# Reading a nanobody's interface with a helix-turn-helix protein

The target is a helix-turn-helix protein from Selenomonadales: MDITKRIIELRELKGYSTNKLAAIAGLSQGFVRQIELGEKQPTVDSMSKICAGLGISLSDFFSDEETEIPIDIKQLVTIAKTLTPGQREALQLFLERMKNDIQ

The starting binder is a nanobody (VHH): EVQLVESGGGLVQPGGSLTLSCAASGSIDSSYPRAWYRQAPGKKRELVAEISSNGFEYYMDSVKGRFTISRDNAKNSVYLQMNSLRAEDTAVYYCAATRIGRRAEPIRHWGQGTLVTVSS

The site is mostly helical. The target offers nonpolar side chains at L10, L13, A23, I24, A25 and A52, along with lysines K14, K20 and K49, while its loops contribute Y16, G26, G55 and I56. The nanobody meets this surface mainly through its CDR2 and CDR3 loops.

All structures and binding effects here come from computation rather than measurement. Numbering is sequential along each chain and follows no antibody scheme, and residues belong to the binder unless marked as the target's. Each mutant is built on the running best and compared with it.

## 1. E50M and I100V

E50 in CDR2 hydrogen-bonds to target Y16, forms a salt bridge with target K20 and touches target I24. I100 in CDR3 nestles against target L10, L13, K14 and I56, its backbone hydrogen-bonded to that of target G55. Is predicted binding preserved, improved, or reduced following E50M and I100V?

Greatly reduced, and the mutant cannot be placed reliably on the target. Losing a charge pair and shortening a packed side chain could each be responsible.

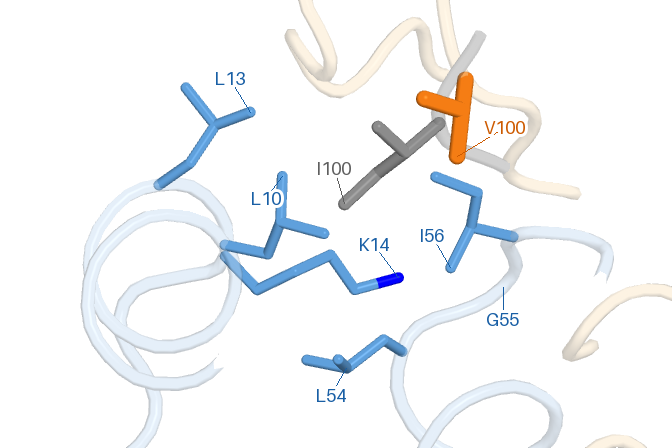
I100V laid onto the earlier pose near target L10, L13, K14 and I56, with the old side chain gray, the new one orange and target residues blue. In every panel, a dashed line is a polar contact in that particular model; the text follows the consensus of the predictions, so the two can differ.

## 2. S52W and N54D

In CDR2, S52 rests on target I24 and N54 on target A52. Do S52W and N54D make this a better or a worse binder?

A far worse binder, by prediction, with no trustworthy pose. Tryptophan may be too bulky for the serine's space, though the new aspartate could also contribute.

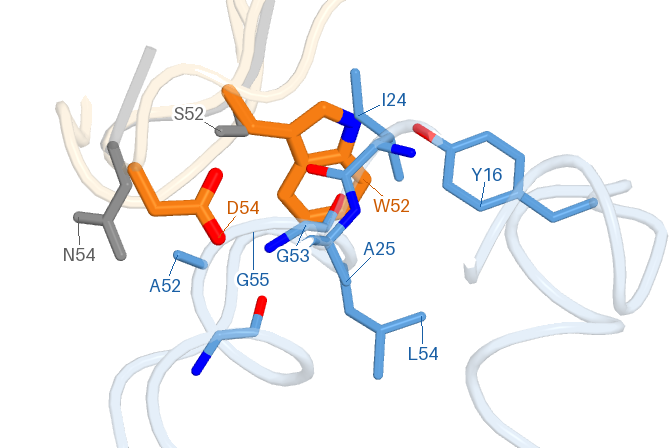
S52W and N54D laid onto the earlier pose, near target I24, K49 and A52.

## 3. I51V and N54L

I51 in CDR2 only grazes target I24, while N54 lies against target A52. Is the mutant with I51V and N54L a stronger binder?

Yes, it is predicted to be stronger, and it becomes the running best. L54 keeps target A52 and reaches target K49, which F56 now touches too, while V51 stays marginal. Leucine plausibly suits an alanine and a lysine's hydrocarbon stem better than a polar amide does, although the two edits are not tested separately.

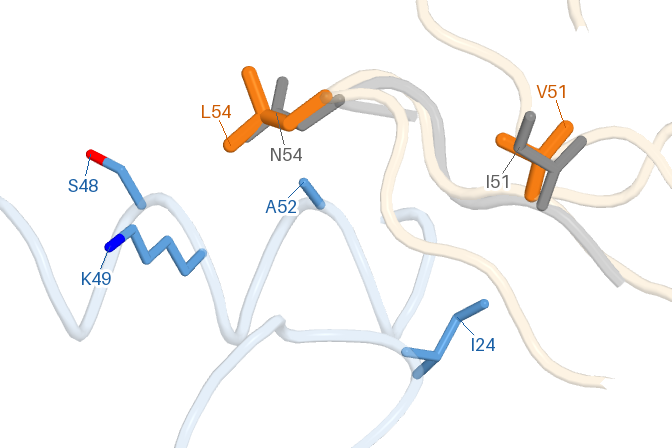
N54L and I51V with target I24, S48, K49 and A52.

## 4. E57A and E105R

E57 in CDR2 brushes target A23 and I24, and E105 in CDR3 scarcely reaches target K74. Is modelled binding preserved, improved, or reduced following E57A and E105R?

Improved, so both edits carry forward. A57 remains peripheral and R105 has no lasting partner. Elsewhere, S52 gains a hydrogen bond to the backbone of target I24 and Y58 meets target A23, while I100 loses target L13 and R102 its backbone hydrogen bond to target R6. The benefit may be indirect, through a better-seated CDR2.

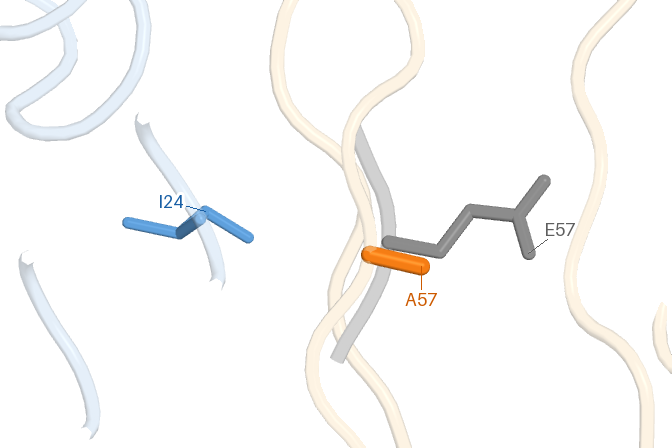
E57A beside target I24.

## 5. F56K and Y58W

Consider two aromatic residues in CDR2: F56 covers target I24, A25, G26 and K49, and Y58 leans on target K20 and A23. Would you expect a better or a worse binder from F56K and Y58W?

A much worse one is predicted. K56 retains only target I24 and G26, and W58 only target K20. S52 also loses its hydrogen bond, and R99 its contact with target G55. The original rings seem to fit this surface more closely.

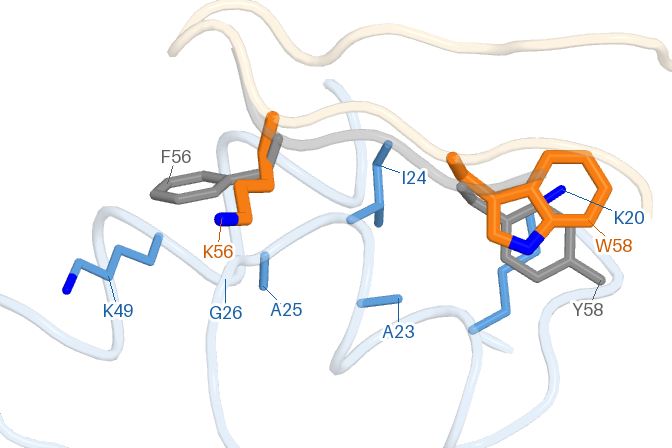
F56K and Y58W with target K20, A23, I24, A25, G26 and K49.

## 6. Y58Q

Now Y58, lying against target K20 and A23, changes alone. Is the Y58Q mutant a stronger binder?

No, it is computed to be far weaker, and its placement becomes uncertain. Glutamine can still form hydrogen bonds, so what it probably lacks is tyrosine's broad ring for covering the target's lysine stem and alanine.

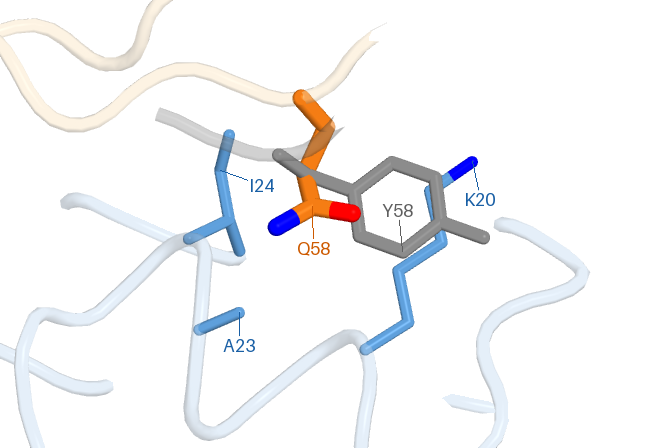
Y58Q near target K20, A23 and I24.

## 7. P33Y and G101R

P33 in CDR1 sits on target G55, and G101 in CDR3 skims target I56 and D60. Do P33Y and G101R preserve, improve, or reduce predicted binding?

They reduce it sharply, leaving no dependable pose. Both put large side chains where compact residues approach the target, so crowding or an altered loop shape is a reasonable guess.

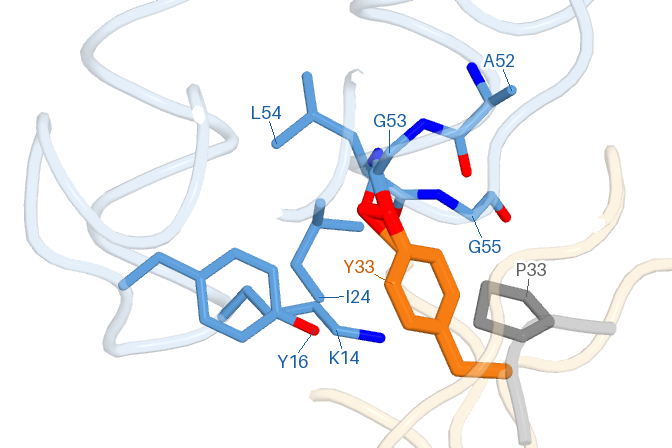
P33Y with target K14, Y16, L54 and G55.

## 8. S52T and R102D

S52 touches target I24 and hydrogen-bonds to its backbone, while R102 in CDR3 now only brushes target D60. Is the binder better or worse with S52T and R102D?

Far worse in the prediction, and no convincing complex forms. Threonine's extra methyl may crowd a tight spot, or the aspartate may repel target D60; this pair cannot tell us which.

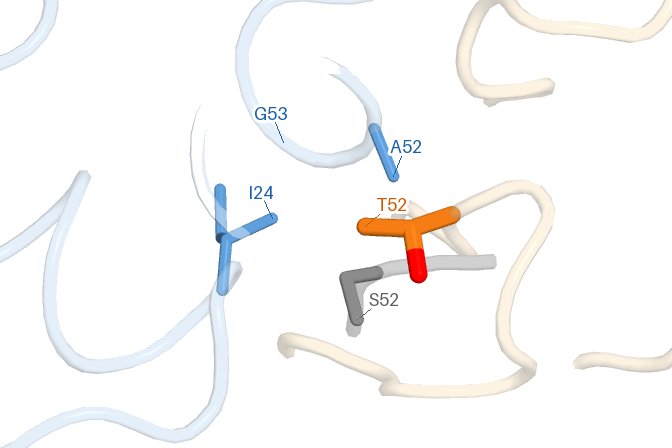
S52T beside target I24, A52 and G53.

## 9. V51T and R99S

V51 makes glancing contact with target I24, and R99 in CDR3 presses against target G55. Do V51T and R99S give a stronger binder?

No, the expected binding is much weaker. T51 has no stable target contact, and S99 hardly reaches target G55. Serine may be too short, while a polar threonine could unsettle the nanobody's own packing.

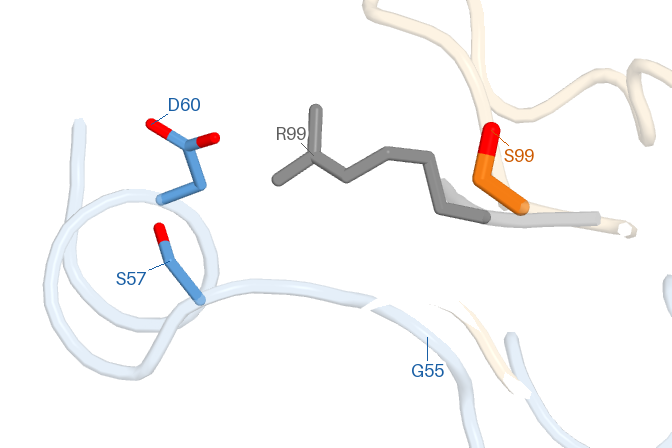
R99S with target G55, S57 and D60.

## 10. E50L and R102N

Recall that E50 bonds with target Y16 and K20 and touches target I24, whereas R102 just grazes target D60. Is computed binding preserved, improved, or reduced following E50L and R102N?

Heavily reduced, with the pose unresolved. Leucine, like methionine earlier, cannot reproduce glutamate's hydrogen bond and salt bridge. That casts suspicion on position 50, although both mutants carry a second edit.

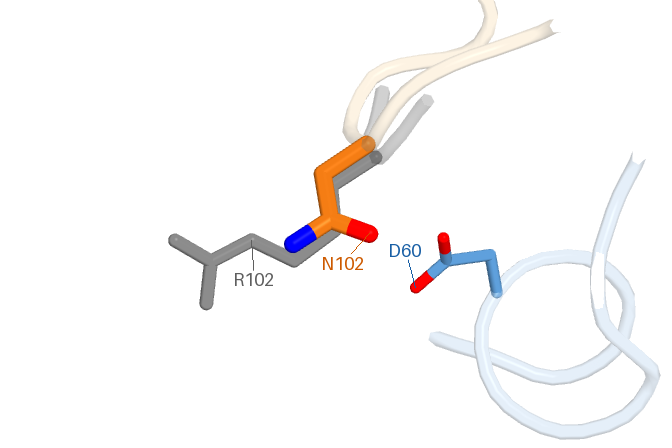
R102N laid onto the earlier pose, beside target D60.

## 11. F56G and T98E

F56 spreads over target I24, A25, G26 and K49, while T98 in CDR3 lightly touches target K14. Do F56G and T98E turn this into a better or a worse binder?

A worse binder, as modelled. G56 keeps only faint contacts. E98 lies against target K14 and makes a backbone hydrogen bond with it, and S52 picks up target A52. These contacts may partly offset the missing ring.

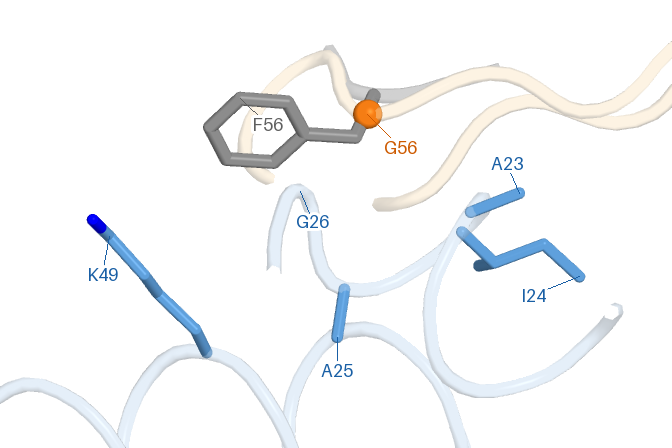
F56G with target A23, I24, A25, G26 and K49.

## 12. V51I and I100Y

V51 sits at the fringe of target I24. I100 fits against target L10, K14 and I56 and shares a backbone hydrogen bond with target G55. Is the mutant with V51I and I100Y a stronger binder?

No, it is predicted to be far weaker. Y100 keeps the backbone bond and adds a hydrogen bond to the backbone of target K14, but loses target L10. Y58 loses target A23, while R99 gains a salt bridge to target D60. Tyrosine's hydroxyl may suit this nonpolar patch poorly, though restoring I51 could also cost something.

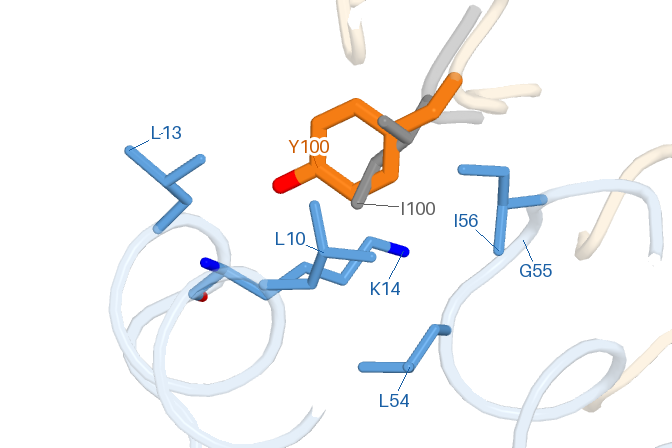
I100Y among target L10, L13, K14, G55 and I56.

## 13. I100W and R103K

Again we start from I100 against target L10, K14 and I56, with nearby R103 skimming target D64 and E68. Is predicted binding preserved, improved, or reduced following I100W and R103K?

Roughly preserved, so the running best stands. W100 covers target L10, L13, K14 and I56, and hydrogen-bonds to the backbone of target L54 instead of target G55. K103 only grazes target E65; T98 gains target K14 and R99 loses target G55. Bulk seems tolerable at position 100 if the nonpolar packing survives.

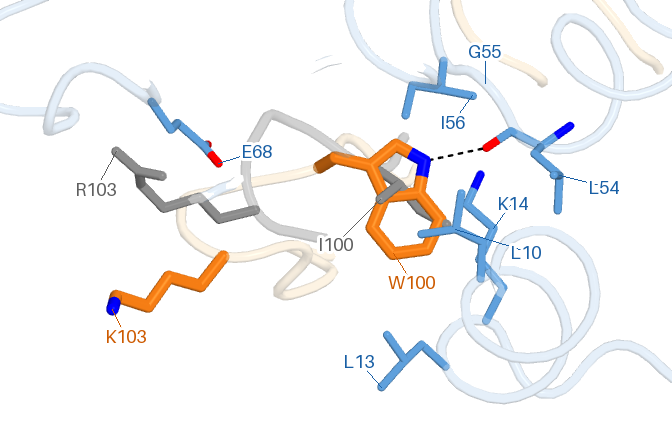
I100W and R103K near target L10, L13, K14, I56 and E68, with the old binder laid onto the new pose.

## 14. P106L

P106 in CDR3 has no consistent contact with the target. Does P106L make a better or a worse binder?

A better binder, by prediction, and the new running best. L106 settles against target L13 and K14, and T98 also closes on target K14. This single edit earns the credit, probably because leucine extends the nonpolar contact around the patch that I100 occupies.

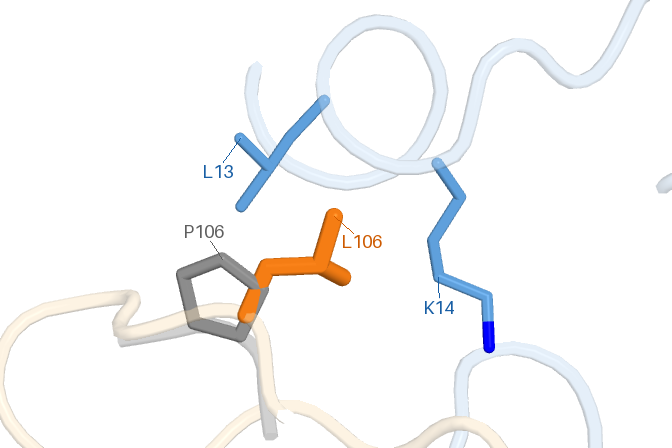
P106L beside target L13 and K14.

## 15. F56K

In the running best, F56 lies across target I24, A25 and G26. Is the F56K mutant a stronger binder?

No, its modelled binding is far weaker. K56 keeps target I24 and G26 but loses target A25, the pose shifts, and Y58 parts from target A23. This time the lysine is tested alone, and a flexible, charged chain appears to be a poor substitute for a flat ring.

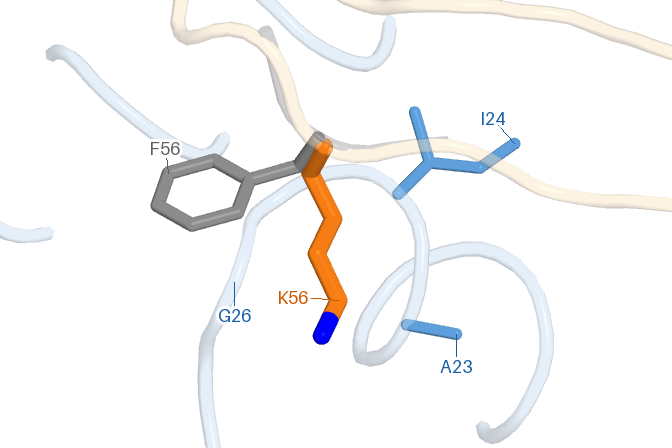
F56K near target A23, I24 and G26, with the old binder laid onto the new pose.

## 16. A57Y and R99L

A57 scarcely meets target A23, while R99 rests on target G55. Do A57Y and R99L leave computed binding preserved, improved, or reduced?

Greatly reduced. Y57 only brushes target A23 and I24, L99 all but leaves target G55, and S52 loses its hydrogen bond to target I24. Leucine, like serine, may lack arginine's reach, or tyrosine may disturb the seating of CDR2.

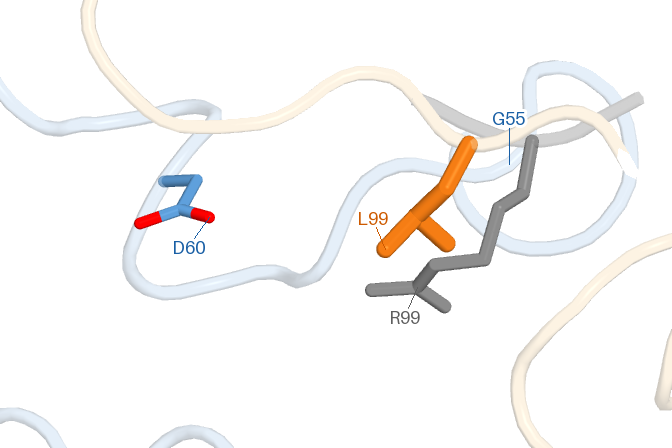
R99L with target G55 and D60.

## 17. P33T

P33 still sits against target G55. Is the binder better or worse after P33T?

Neither; its predicted binding stays comparable, and the edit is not kept. T33 hydrogen-bonds to target K14, but T98 loses its backbone hydrogen bond to that residue and R99 its contact with target G55. The gain and the losses appear to cancel.

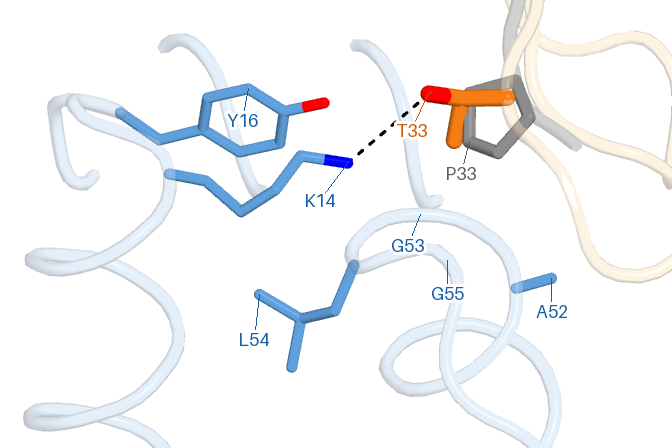
P33T with target K14, Y16, L54 and G55.

## What this target wants

The best design overall is mutant 14, which carries I51V, N54L, E57A, E105R and P106L and is predicted to bind far better than the start.

Its sequence is: EVQLVESGGGLVQPGGSLTLSCAASGSIDSSYPRAWYRQAPGKKRELVAEVSSLGFAYYMDSVKGRFTISRDNAKNSVYLQMNSLRAEDTAVYYCAATRIGRRARLIRHWGQGTLVTVSS

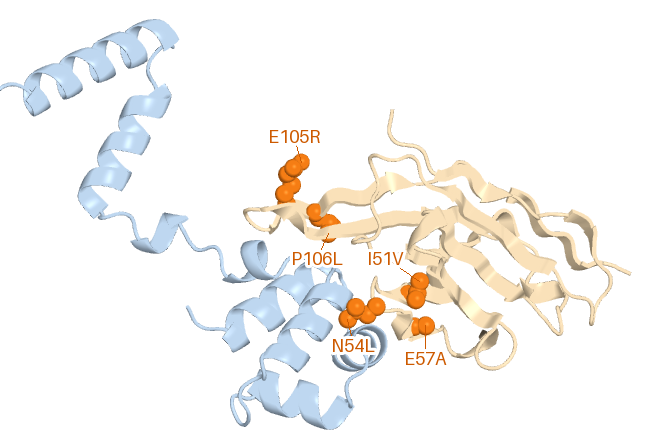
The final complex, with the target pale blue, the binder pale orange and the side chains that differ from the start as orange spheres.

In CDR3, the predictions favor nonpolar side chains over target L10, L13, K14 and I56. Leucine at 106 is the clearest gain, alongside isoleucine at 100 with its backbone bond to target G55. Tryptophan appears tolerable at 100, whereas valine and tyrosine occur only in poorer double mutants. Near target G55, the predictions favor a long arginine at 99 and a compact proline or threonine at 33.

In CDR2, they favor phenylalanine at 56 over target I24 to G26, and tyrosine at 58 over target K20 and A23, each supported by a single edit. Paired edits suggest, less firmly, glutamate at 50 for target Y16 and K20, a small serine at 52 for the backbone of target I24, and leucine at 54 for target K49 and A52.

The changes to avoid, on these predictions, are trading those aromatic rings for polar chains or glycine, removing the charge at 50, and crowding position 52. An added hydrogen bond or salt bridge is no assurance of improvement when existing packing is lost along the way.